The target is a bacterial four-helix bundle protein, and the binder is a 64-residue miniprotein.

Target sequence: MLEVVEDRKALSFEDLEVWQKSFAASIVVHKQSLLFPKMEQYALADQIRRASKSICANIAEGFVKQRMSRAEFKRFLSMALGSANEMLVWLKYCLELKYIDDDLCQSLASEYSSICKMLNVLHTKA

Starting binder: MSEKARFVIELLASVRPGDKEGADSALMLAWALEAEAENDGDEPLARLLERLADEVDDEQPWNQ

The site on the target combines nonpolar residues (Leu11, Leu16, Phe63, Phe73, Met118, Val121, Leu122) with charged ones (Asp15, Glu17, Arg67, Arg70, Lys125). The binder meets it mainly through helix 2. All structures and effects described here are computed, not measured. Each mutant is built on and compared with the reference, the best design so far.

## Mutant 1

Changing binder Phe7 to Tyr, Leu11 to Ile and Leu27 to Asp is predicted to diminish binding sharply. In the reference, Phe7 rests against target Leu11, Leu27 grazes target Arg70, and the binder's own Leu11 makes no stable contact. The mutant has no reliable placement, so the substitutions cannot be judged separately.

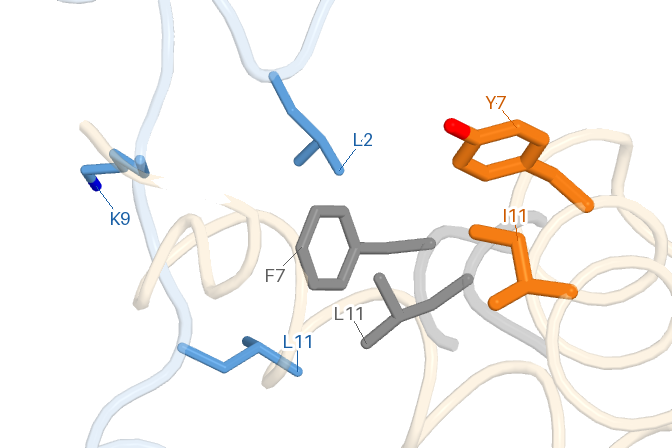
Phe7 to Tyr and Leu11 to Ile, overlaid on the reference pose near target Leu2, Lys9 and Leu11, with old side chains gray, new ones orange and target residues blue. Each close-up shows one of several predicted models, with close polar atoms joined by dashes; the description keeps to bonds found in a majority of the models.

## Mutant 2

With binder Lys20 to Arg, Glu50 to Lys and Asp57 to Glu, predicted affinity falls steeply. Position 20 stays out of contact, and Glu57 keeps the salt bridge to target Arg70. Reversing the charge at 50 removes a bridge to target Lys125, a plausible cost even though binder Glu38 picks one up. Binder Asp24, Ala35 and Asn39 also lose contacts.

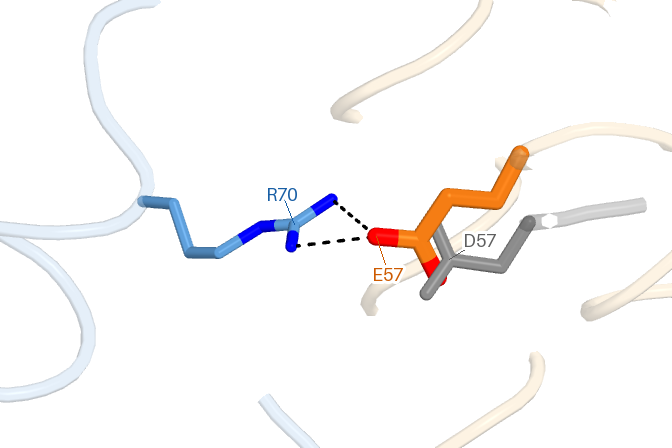
Asp57 to Glu beside target Arg70.

## Mutant 3

The combination of binder Lys4 to Tyr, Val8 to Phe and Met28 to Tyr scores far below the reference. Lys4 normally hydrogen-bonds to the backbone of target Asp15, Val8 brushes target Leu11, and Met28 lies against target Gln66 and Phe73. The rings may crowd these spots, but the model gives no dependable pose to check.

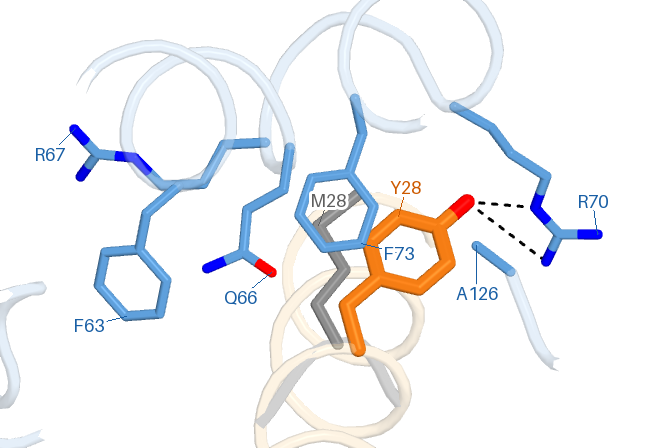
Met28 to Tyr among target Phe63, Gln66, Arg70 and Phe73.

## Mutant 4

Binder Leu27 to Trp alone causes a large fall in predicted affinity. The leucine only skims target Arg70, yet with tryptophan the complex is no longer modelled with confidence. This edge of helix 2 may lack room for an indole.

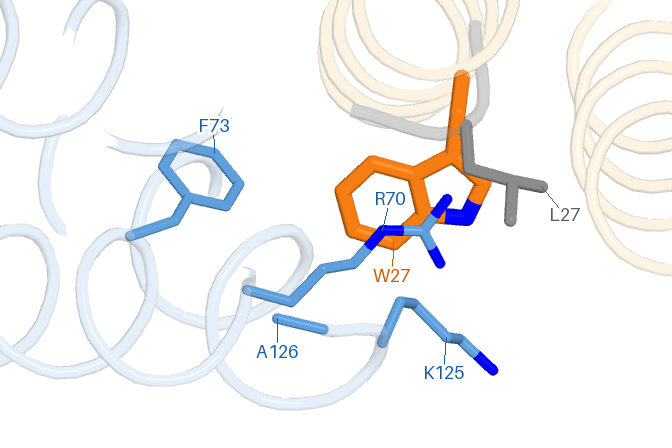
Leu27 to Trp near target Arg70, Phe73 and Lys125.

## Mutant 5

Binder Glu36 to Pro with Asp40 to Gly is predicted to diminish binding greatly. Both acids sit near the like charge of target Glu17, but Glu36 also hydrogen-bonds to its backbone. No convincing pose emerges. Proline and glycine tend to destabilize helices, which may outweigh any relief from repulsion.

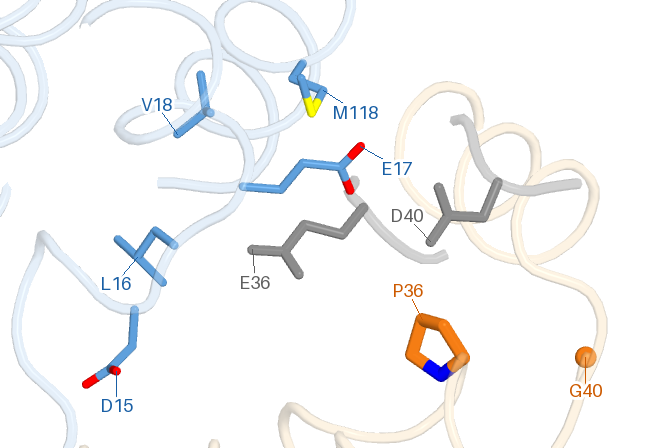
Glu36 to Pro and Asp40 to Gly, overlaid on the reference pose near target Leu16, Glu17 and Met118.

## Mutant 6

Binder Glu21 to Asp with Ala23 to Arg is predicted to boost binding. The shorter acid has less contact with target Arg67, and Arg23 finds no regular partner, so the local contacts do not explain the gain. Elsewhere, binder Trp31 now meets target Phe73, and binder Glu59 forms a salt bridge with target Arg70. This mutant becomes the reference.

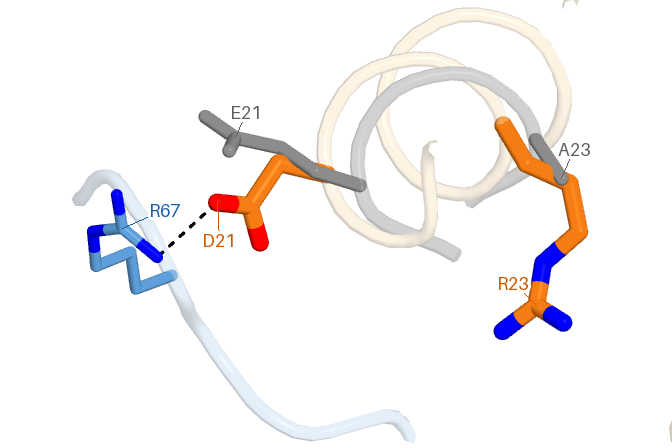
Glu21 to Asp and Ala23 to Arg, with target Arg67.

## Mutant 7

Binder Leu33 to Met scores far below the reference. Leu33 has only glancing contact with target Leu16, and the mutant cannot be placed reliably. So light a contact does not explain the loss; the leucine may instead support the binder's fold.

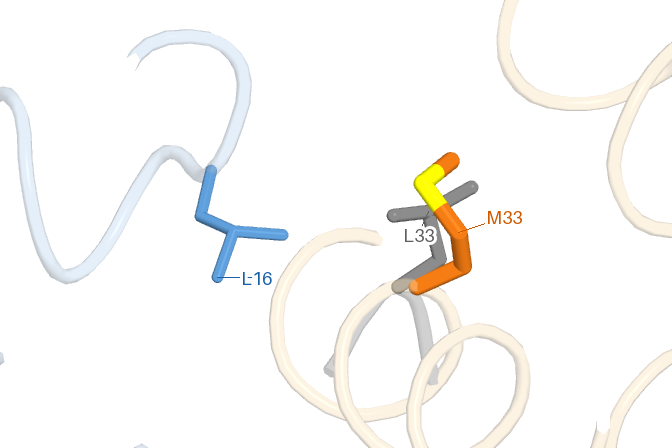
Leu33 to Met beside target Leu16.

## Mutant 8

With binder Met28 to Phe, predicted affinity rises. The methionine sits against target Phe63 and Phe73; the ring keeps both and also reaches target Met68 and Arg70. A broad, flat side chain probably covers this aromatic patch more fully. Binder Glu34 loses its packing against target Lys125 but retains the salt bridge. Phe28 is carried forward.

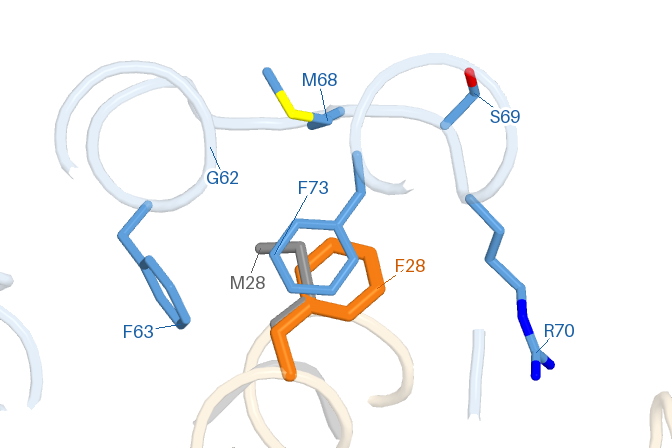
Met28 to Phe among target Phe63, Met68, Arg70 and Phe73.

## Mutant 9

Binder Asn39 to His leaves predicted affinity about unchanged. Histidine preserves the hydrogen bonds to target Glu17 and Ser114 and the contact with target Met118, so it appears to do much the same job. It adds packing against Ser114, while binder Trp31 loses target Phe73. The reference keeps Asn39.

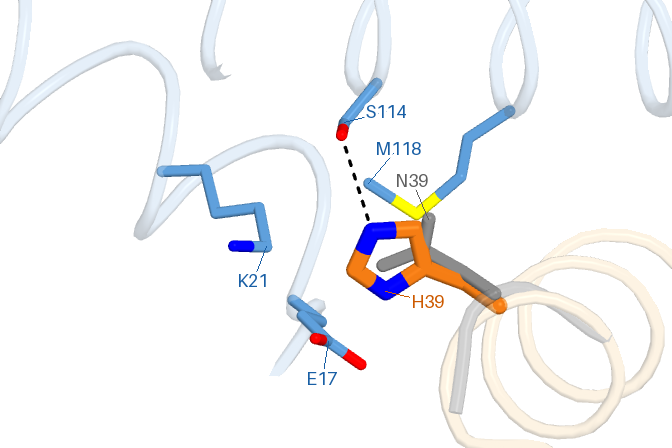
Asn39 to His near target Glu17, Ser114 and Met118.

## Mutant 10

Changing binder Phe28 to Ile, Trp31 to Glu and Ala32 to Leu sends predicted affinity far down. These positions cover the middle of the site, with Trp31 spanning target Arg70, Phe73, Lys125 and Ala126, and Ala32 nestled among target Leu16, Phe63 and Leu122. No trustworthy pose remains. Lost aromatic surface and crowding at 32 could both contribute.

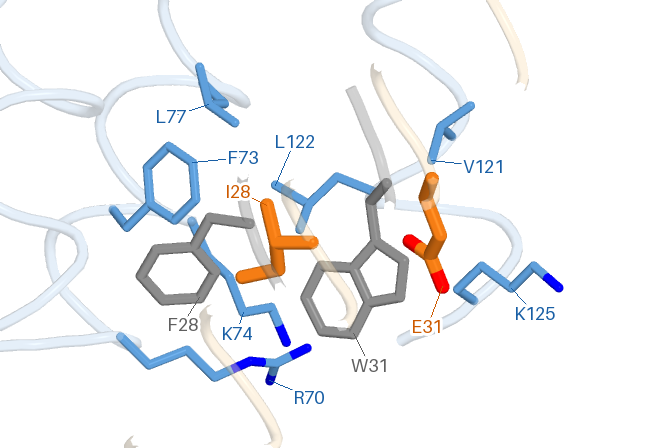
Phe28 to Ile and Trp31 to Glu near target Arg70, Phe73, Leu122 and Lys125.

## Mutant 11

Binder Glu34 to Lys with Glu50 to Asp scores well below the reference. Both original acids form salt bridges with target Lys125. Asp50 still does, whereas Lys34 lies against target Val121 and Lys125, bringing like charges together. That may account for the large loss, though binder Asp21 also gives up a bridge to target Arg67.

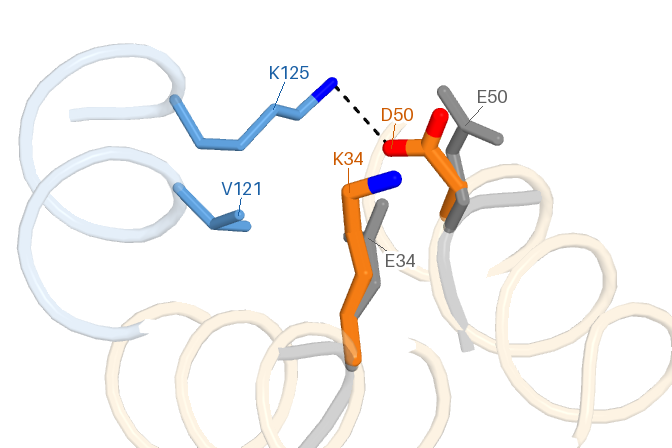
Glu34 to Lys and Glu50 to Asp beside target Val121 and Lys125.

## Mutant 12

Binder Phe28 to Met with Ala32 to Arg is predicted to diminish binding severely, and the pose becomes uncertain. Earlier references accommodate Met28, so suspicion falls on Arg32. It would force a long, charged side chain into the nonpolar space that alanine occupies between target Leu16, Phe63 and Leu122.

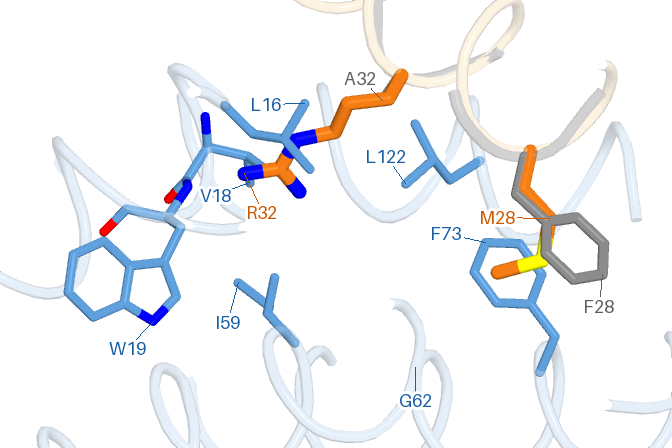
Phe28 to Met and Ala32 to Arg, overlaid on the reference pose near target Leu16, Phe73 and Leu122.

## Mutant 13

Together, binder Glu10 to Arg, Glu34 to Met and Asn39 to His score above the reference. Arg10 has no lasting target contact. Met34 trades a salt bridge for packing against target Lys125, which gains binder Asp54 as a charge partner. His39 rests on target Ser114 and Met118 without the earlier hydrogen bonds. Since His39 alone is neutral, the gain probably depends on the other substitutions or the combination. All three enter the reference.

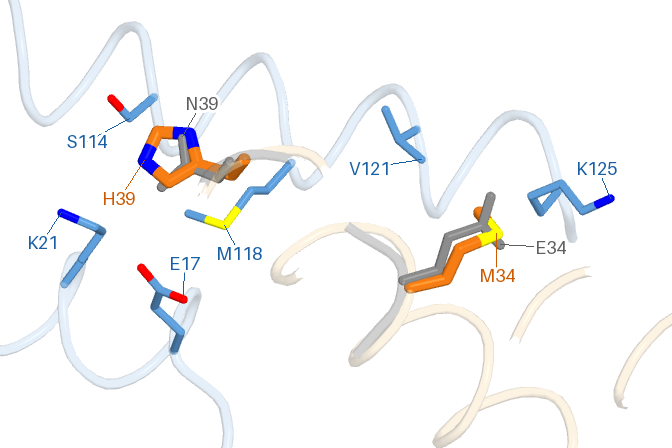
Asn39 to His and Glu34 to Met near target Ser114, Met118, Val121 and Lys125.

## Mutant 14

Binder Phe7 to Arg, Phe28 to Met and Glu59 to Arg score about level with the reference, which is retained. Arg7 keeps contact with target Ala10 and Leu11 and adds a salt bridge to target Asp7, while helix 1 also reaches target Val4 and Arg8. Met28 touches target Phe63 and Phe73 but gives up Met68 and Arg70, and Arg59 loses the bridge to that arginine. The gains and losses may cancel.

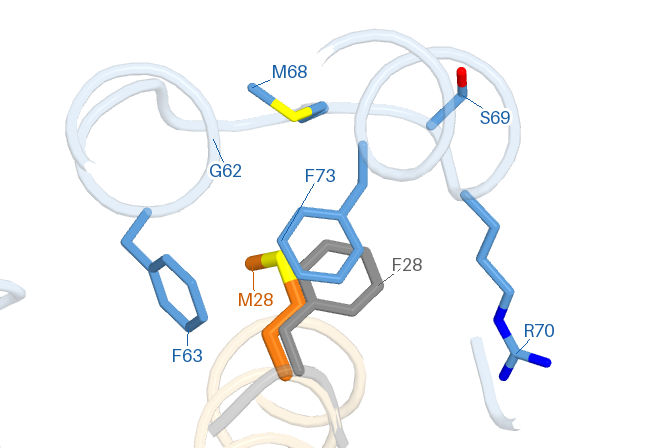
Phe28 to Met among target Phe63, Met68, Arg70 and Phe73.

## Mutant 15

For binder Trp31 to Leu, predicted affinity falls heavily. Leucine still touches target Lys125 and Ala126 but no longer reaches target Arg70, suggesting that the indole's breadth matters. The salt bridges from binder Asp21 to target Arg67 and binder Asp54 to target Lys125 also disappear.

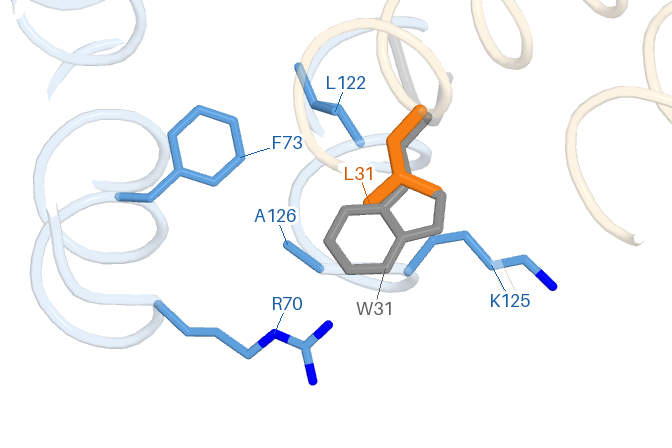
Trp31 to Leu near target Arg70, Lys125 and Ala126.

## Mutant 16

Binder Met34 to Tyr, Glu38 to Lys and Glu59 to Arg are predicted to diminish binding substantially. Tyr34 contacts target Val121 as well as Lys125, while Lys38 loses a faint contact with Val121. Arg59 hydrogen-bonds to the backbone of target Ala126 but faces the like charge of target Arg70. Mutant 14 tolerates Arg59, so the trouble may be the accumulated positive charge beside a basic surface.

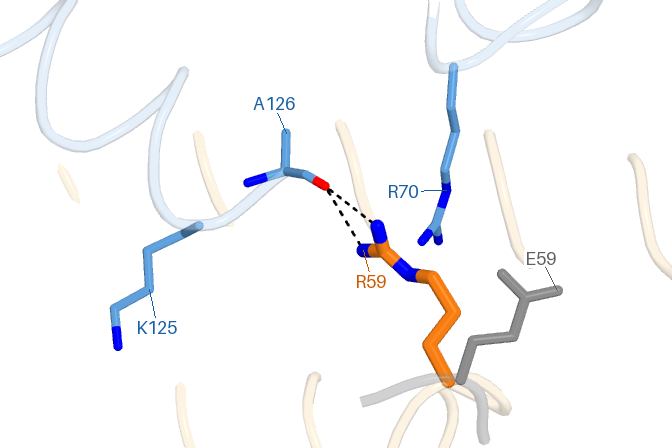
Glu59 to Arg near target Arg70, Lys125 and Ala126.

## Mutant 17

With binder Lys4 to Leu and Gln60 to Ala, the design scores far below the reference. Leu4 lies against target Asp15 but lacks the lysine's hydrogen bond to that backbone and its contact with target Leu11. Ala60 drops light contacts with target Arg70 and Lys125. The lost hydrogen bond is a plausible cause, though not an isolated one.

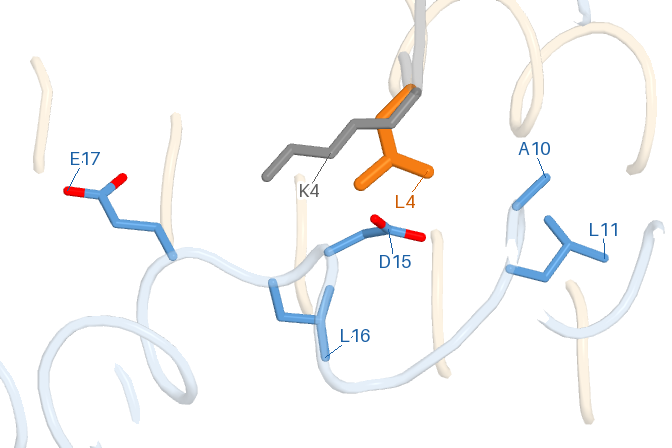
Lys4 to Leu near target Leu11 and Asp15.

## Mutant 18

Binder Leu29 to Ala, Ala32 to Thr and Leu33 to Val bring a steep fall in predicted affinity. Ala29 loses target Leu11 and hardly reaches target Phe63. Thr32 keeps target Leu16 and Leu122 but loses Phe63, and Val33 remains peripheral. Binder Ala35 also parts from target Met118, suggesting that helix 2 fits the nonpolar surface less closely.

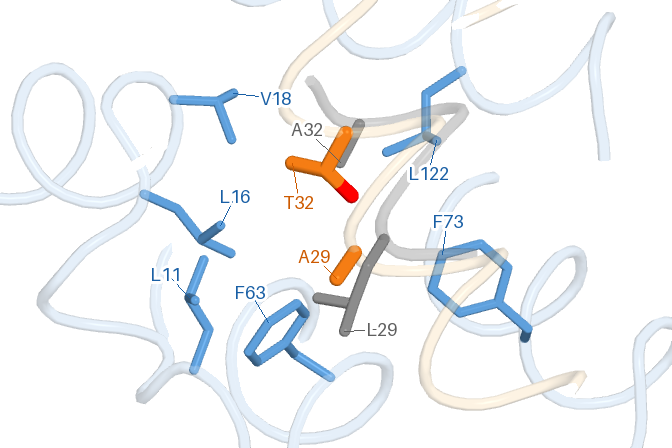
Ala32 to Thr and Leu29 to Ala among target Leu11, Leu16, Phe63 and Leu122.

## Mutant 19

Binder Glu36 to Ser is predicted to diminish binding. Serine still touches target Glu17 and removes the charge repulsion, but loses the hydrogen bond to its backbone. That bond, or glutamate's greater helix propensity, seems to outweigh the cost of neighbouring acids.

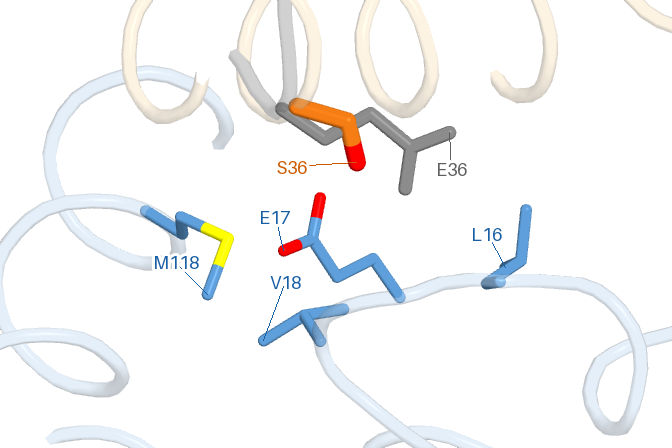
Glu36 to Ser near target Leu16, Glu17 and Val18.

## What the target favors

The best design is mutant 13, which scores far above the start and has a confidently modelled interface. It carries Glu10 to Arg, Glu21 to Asp, Ala23 to Arg, Met28 to Phe, Glu34 to Met and Asn39 to His.

Final binder: MSEKARFVIRLLASVRPGDKDGRDSALFLAWALMAEAEHDGDEPLARLLERLADEVDDEQPWNQ

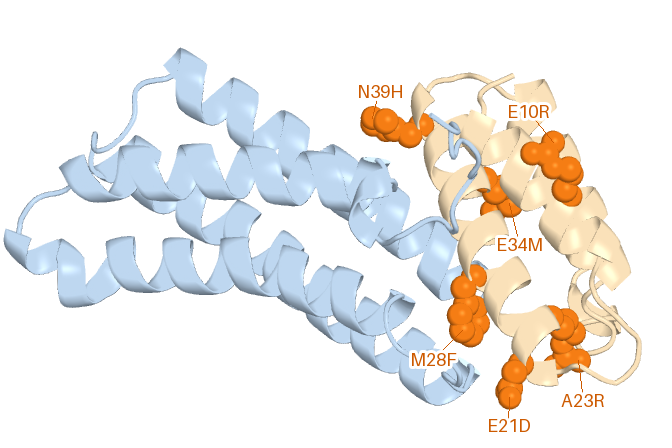
The final complex, with the target pale blue, the binder pale orange and side chains that differ from the start as orange spheres.

The predictions favor a closely fitting nonpolar face on binder helix 2: Phe28 against target Phe73, Leu29 against target Leu11 and Phe63, and a broad Trp31 spanning target Arg70 and Lys125. Small alanines sit at binder positions 32 and 35, although the evidence at 32 comes only from combined substitutions and 35 is never varied.

Around this face, the models favor binder Lys4 and Glu36 hydrogen-bonding to the target backbone, and binder acids at 21, 50, 54, 57 and 59 pairing with target Arg67, Arg70 and Lys125. Binder position 34 accommodates Glu or Met, and 39 accepts Asn or His.

The predictions argue against enlarging binder Ala32, shrinking Leu29 or Trp31, putting helix breakers in helix 2, and adding lysines near target Lys125. They also favor keeping binder Leu27 and Leu33, where single substitutions are costly despite little contact with the target.